# Tuning a nanobody against a helicase associated domain

The starting design was a nanobody of 113 residues, set against the helical surface of a helicase associated domain-containing protein from Ohtaekwangia sp.

Target sequence: QLLTKIGLNLSFSFQNVWTEKFQELVTFKKKFGHLQIPTTTTEYRPLHTWAKHQREAYHAGSISKDRYDLLDGIGFNWNPPTGRRKLKK

Starting nanobody: EVQLVESGGGVVQPGGSLRLSCVASRIPVSLNMMAWYRQTPGNQRDWLATILVNGDTIYADSVKGRFTVSRDNAKNTVYLQMNSLRPEDTALYYCRDLNNGYWGQGTLVTVSS

Residues are numbered sequentially along each chain, not by an antibody scheme. All structures and binding changes here were computed, not measured.

The binder's M33 in CDR1 rested on target T19, F22 and Q23, while CDR2 ran along target F22, Q23, V26 and K30 and reached I74. Framework W47 lay against target L70 and G73. In CDR3, L98 also met target L70, and R96 formed a salt bridge with target D66.

## D56I and N99T

The mutant carrying D56I in CDR2 and N99T in CDR3 was predicted to be a much stronger binder. D56 had touched target K30, whereas I56 also covered target V26, a contact the binder's I58 gave up. Residue 99 stayed at the fringe. Binder N54 gained a hydrogen bond to target T27, and L98 a backbone one to target Q15. Isoleucine plausibly suited the nonpolar valine and lysine stem, though the changes came together. This became the working design.

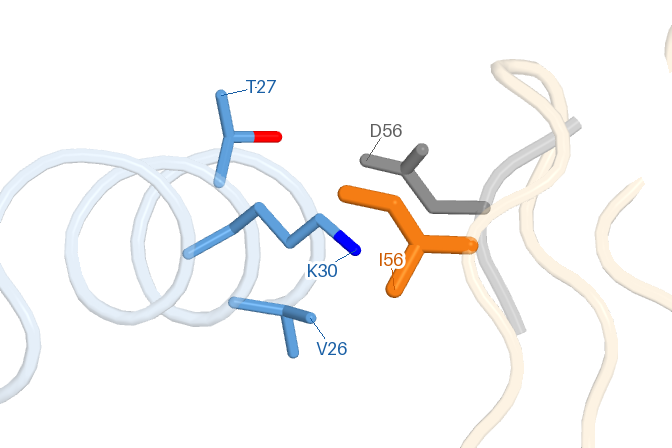
D56I beside target V26, T27 and K30, with the old side chain gray, the new one orange and target residues blue. These views use one predicted model apiece and draw its polar contacts as dashes; the discussion ignores those that don't recur across predictions.

## T57E

Here T57E kept predicted binding about steady. Neither side chain at this CDR2 position made lasting contact with the target, which probably explains the tolerance. The working design kept T57.

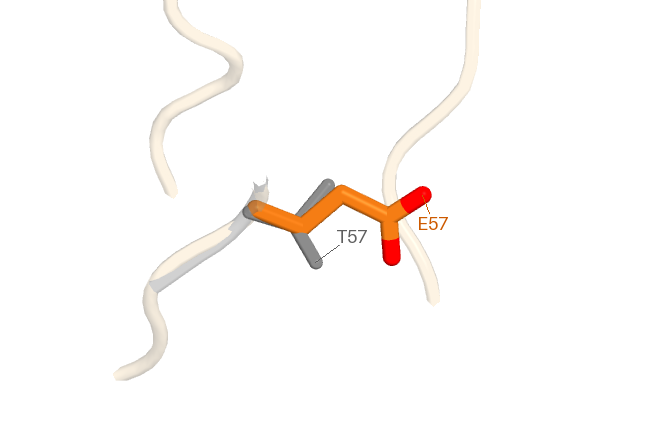
T57E, with no target residue near enough to draw.

## I58V

The binder was altered by I58V in CDR2, and its modelled grip loosened. Isoleucine had bridged target F22 and I74, while the shorter valine touched V26 and I74. Losing the aromatic ring of F22 may have been the cost, and I58 stayed.

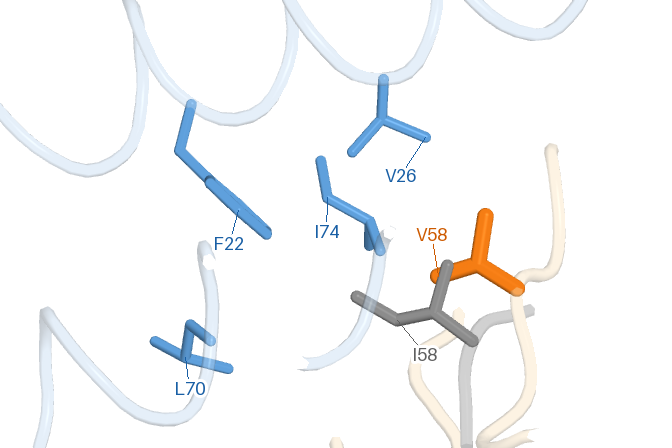
I58V among target F22, V26, L70 and I74.

## M33F

Following M33F, the complex showed impaired predicted binding. The ring met the same target T19, F22 and Q23 as methionine. Binder T50, L52 and N54 gained contacts, while V53 stopped leaning on target Q23. These shifts did not explain the decline, and the change was not kept.

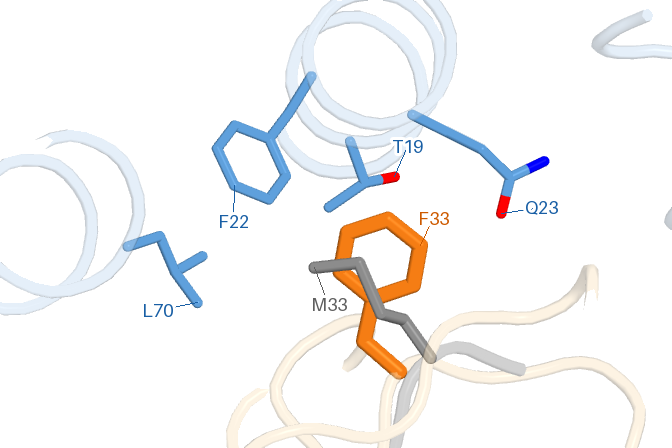
M33F with target T19, F22, Q23 and L70.

## L52H and N54L

This CDR2 mutant showed sharply reduced binding in the model. H52 kept leucine's contacts with target Q23 and V26 and added hydrogen bonds to T27 and the Q23 backbone. But L54 could not replace asparagine's bond to T27, and backbone bonds from binder V53 to target Q23 and from L98 to target Q15 vanished. The new bonds apparently did not compensate, and the pair was dropped.

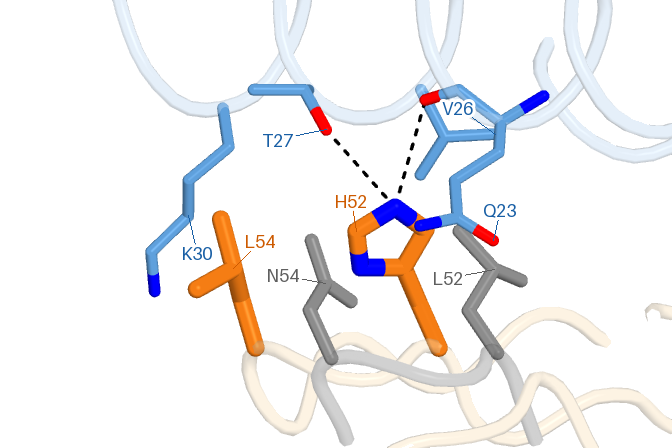
L52H and N54L facing target Q23, V26, T27 and K30.

## V53H and I56A

The V53H and I56A mutant was computed to be a far weaker binder. V53 had nestled against target Q23, and I56 against V26 and K30. Alanine would cover less of that surface, but the mutant could not be placed reliably, leaving the cause open. Neither change was kept.

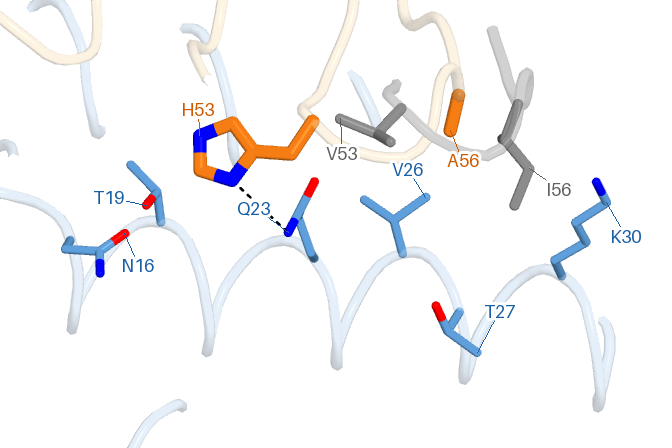
V53H and I56A near target Q23, V26, T27 and K30.

## T50M and R96Y

Here T50M and R96Y lowered predicted binding steeply. T50 in CDR2 had only grazed target L70, while R96 supplied the charge opposite target D66. Tyrosine cannot form that salt bridge, though with the pose uncertain, neither change could be singled out. Both were discarded.

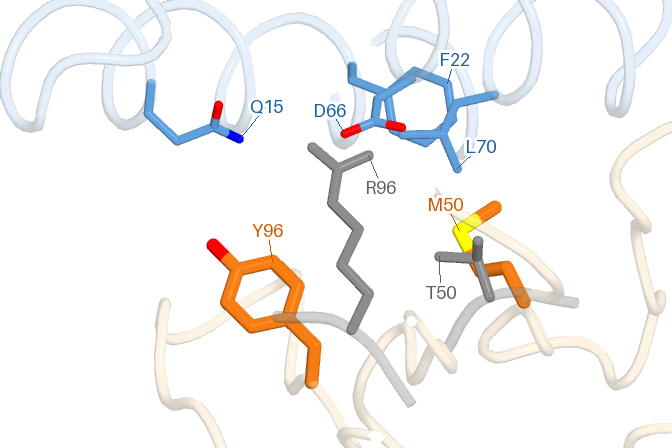
T50M and R96Y with target F22, D66 and L70.

## I56V

Under I56V, the modelled grip loosened greatly. Valine still reached target K30 but no longer V26, and binder N54 lost its bond to target T27. Isoleucine's extra carbon seemed to help seat this stretch of CDR2, so it stayed.

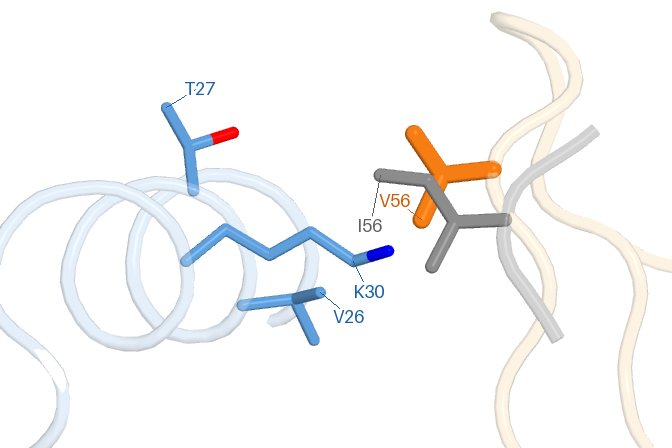
I56V beside target V26, T27 and K30.

## I56V and R96Y

Following I56V with R96Y, predicted binding was badly impaired. V56 merely brushed target V26 and K30, and Y96 made a hydrogen bond to target D66 in place of the salt bridge. Since I56V alone was already costly, tyrosine's share was unclear. The working design stood.

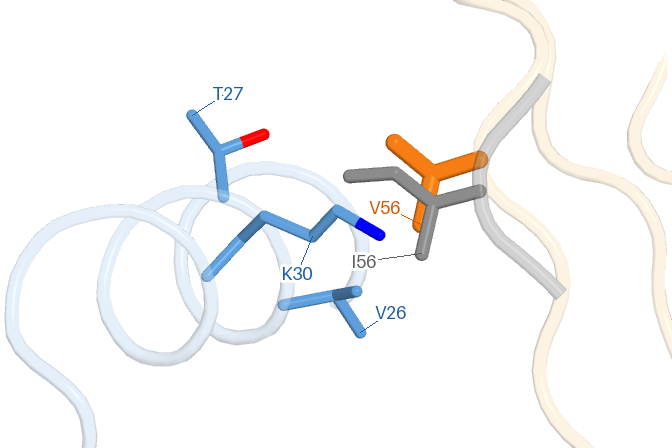
I56V in the double mutant, with target V26, T27 and K30.

## M33T and L52S

The M33T and L52S mutant showed greatly reduced computed binding. The original side chains had together covered target T19, F22, Q23 and V26. Smaller, polar replacements may have left that helix face poorly filled, but no dependable pose emerged. Both were rejected.

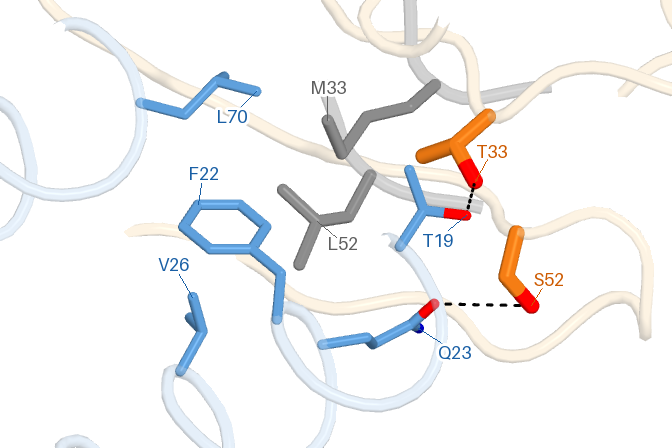
M33T and L52S near target T19, F22, Q23 and V26.

## I58Y and T99N

Modelled with the target, the I58Y and T99N mutant looked much weaker. Y58 held target I74 but, like valine earlier, lost F22. Residue 99 skimmed target Q15, N16 and T19 either way. The contacts pointed toward position 58 without isolating it, and neither change was adopted.

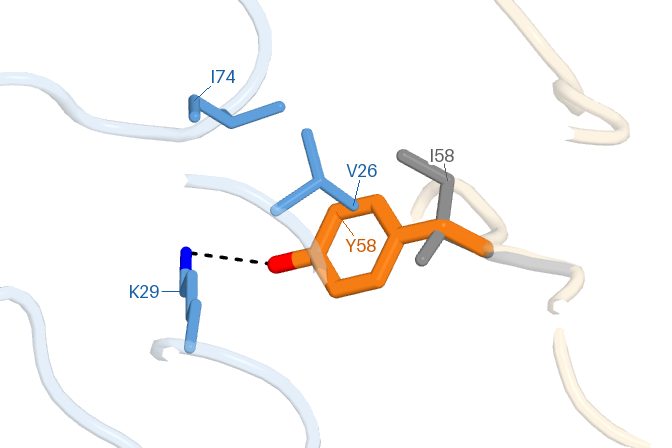
I58Y near target V26, K29 and I74, with the old binder laid onto the new pose.

## L98Y

Here L98Y raised predicted binding. Tyrosine preserved the backbone bond to target Q15 and the contact with L70, and extended to target W18 and D66. The broad ring probably filled space between the helices that leucine left open. It joined the working design.

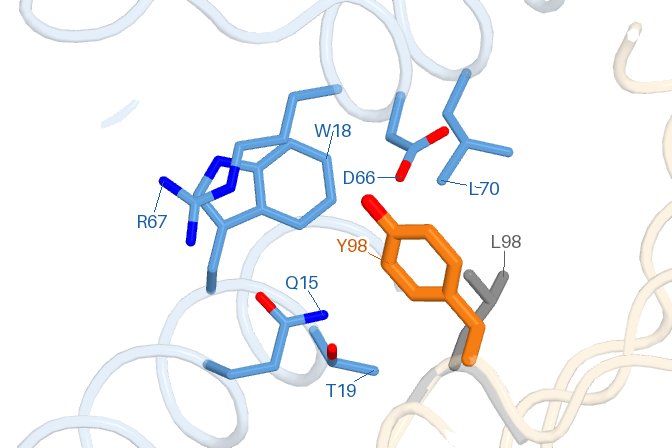
L98Y among target Q15, W18, D66 and L70.

## I56P and Y98L

The binder took I56P and Y98L, and its computed grip became far looser. Leucine had already fared worse than the ring lying against target W18. Proline would remove isoleucine's reach toward target V26 and constrain the backbone, although no trustworthy pose confirmed this. I56 and Y98 remained.

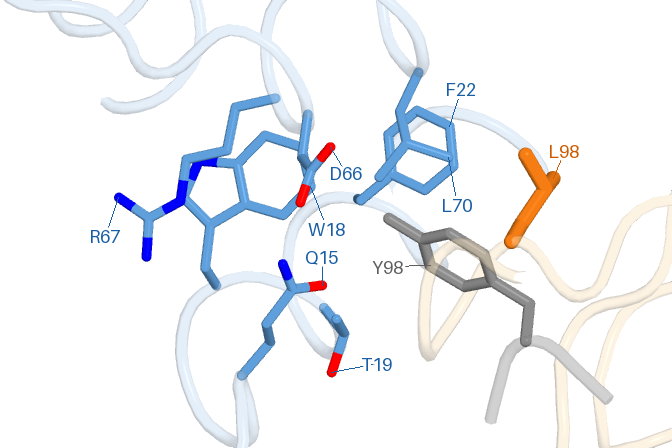
Y98L with target W18, D66 and L70.

## N54D and R96G

Following N54D and R96G, modelled binding was impaired. D54 lost the hydrogen bond to target T27, and glycine abandoned target D66. Framework R45 took up a salt bridge to D66 and binder Y98 reached target T19, perhaps softening the loss. The pair was set aside.

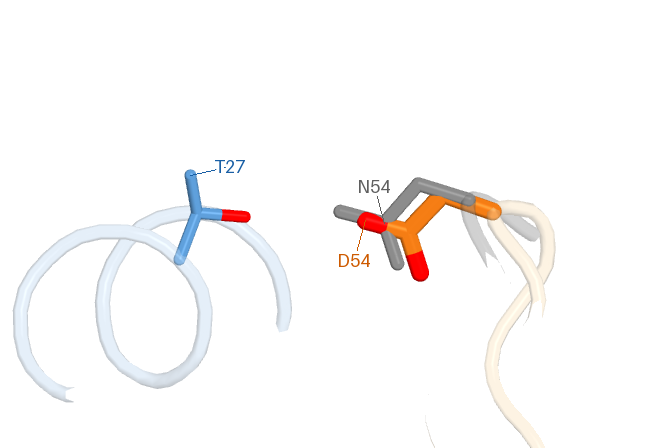
N54D next to target T27.

## Y98E

The Y98E mutant showed reduced predicted binding. Glutamate only skirted target T19 and L70, giving up the ring's contacts and the backbone bond to target Q15, although binder R45 gained a backbone bond to target K65. An acid likely suited neither the nonpolar patch nor nearby target D66. Y98 stayed.

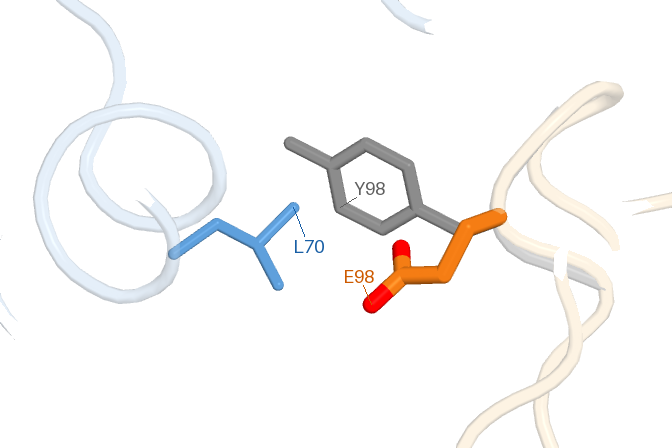
Y98E near target L70, with the old binder laid onto the new pose.

## L52Y and T99I

The L52Y and T99I mutant was predicted to bind far more weakly. L52 had fitted against target Q23 and V26, while T99 sat at the rim. Tyrosine might have crowded the helix, but the placement was too uncertain to tell. Neither was carried forward.

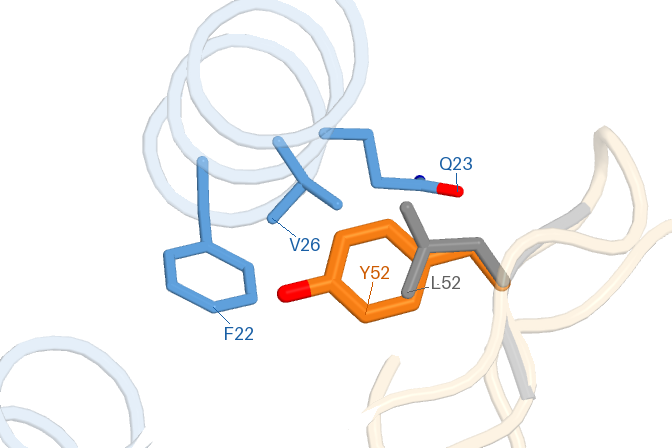
L52Y near target F22, Q23 and V26, with the mutant laid onto the earlier design's pose.

## M33F and Y98F

Here M33F and Y98F raised computed binding. F33 kept methionine's contacts with target T19, F22 and Q23. F98 retained target W18, D66 and L70 and added T19, but lost the backbone bond to Q15. Binder L52 reached target F22, and N54 closed onto Q23 as V53 eased off.

M33F had hurt when residue 98 was leucine. Either the rings, both touching target T19, worked together, or Y98F outweighed a cost at 33. Y98F was never tried alone. The pair entered the working design.

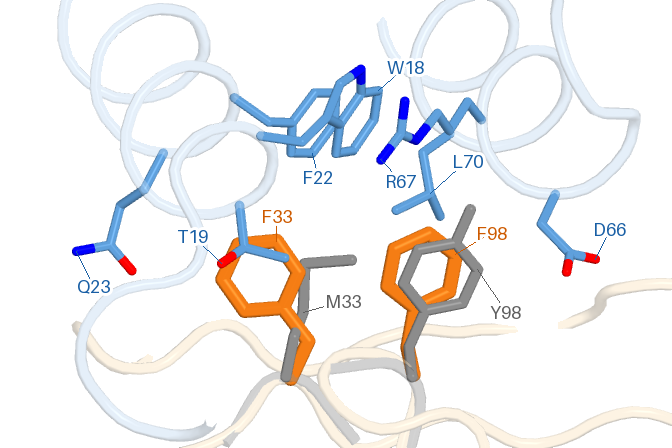
M33F and Y98F with target W18, T19, F22, Q23, D66 and L70.

## F98D

With F98D, the modelled grip slackened drastically. Phenylalanine had spanned target W18, T19, D66 and L70. No reliable pose was found, but as with glutamate, a charge probably made a poor substitute for nonpolar bulk beside D66. F98 was retained.

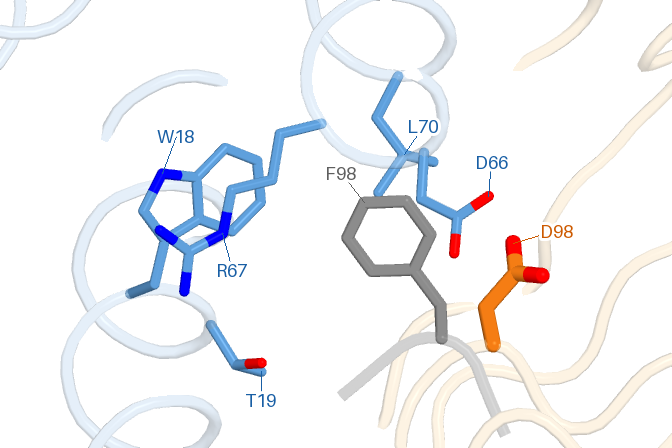
F98D among target W18, T19, D66 and L70.

## R26V and I58K

Following R26V and I58K, predicted binding fell severely. The binder's R26 in CDR1 had no stable target contact, while I58 lay against target F22 and I74. A charge in that greasy spot was the likelier culprit, though the changes were paired and the pose unresolved. Both were dropped.

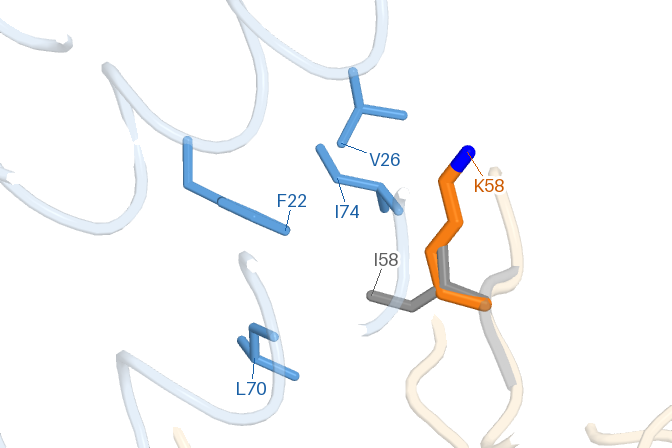
I58K near target F22, V26, L70 and I74, with the mutant laid onto the earlier design's pose.

## What this target wants from a binder

The best design carried M33F, D56I, L98F and N99T. It had a confidently modelled interface and was predicted to bind far better than the start.

Final nanobody: EVQLVESGGGVVQPGGSLRLSCVASRIPVSLNFMAWYRQTPGNQRDWLATILVNGITIYADSVKGRFTVSRDNAKNTVYLQMNSLRPEDTALYYCRDFTNGYWGQGTLVTVSS

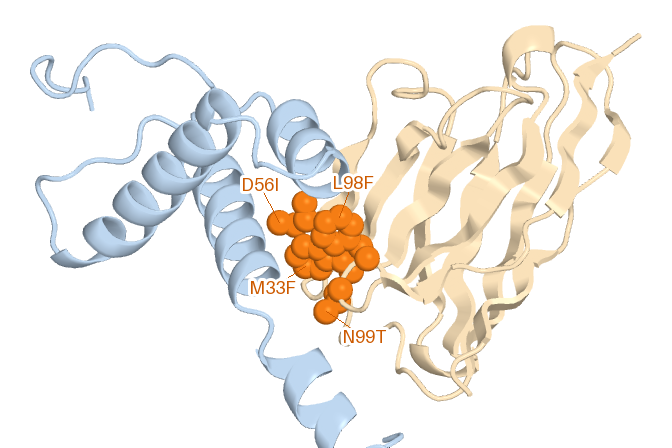
The final complex, with the target pale blue, the binder pale orange and side chains that differ from the start as orange spheres.

The predictions favored nonpolar coverage of the target's helices. Binder position 98 did best with an aromatic ring against target W18 and L70. Isoleucine suited both 56, over target V26 and K30, and 58, against target F22 and I74, where even valine fell short. L52 and a large nonpolar residue at 33 covered target F22 and Q23, with F33 favored only alongside F98.

The favored designs also kept N54 bonded to target T27 and R96 paired with target D66, although neither was changed alone. Position 57 tolerated glutamate. The predictions argued against acids at 98 and shorter side chains at 56 or 58, and, less cleanly because those changes came in pairs, against replacing L52 or putting tyrosine or lysine at 58.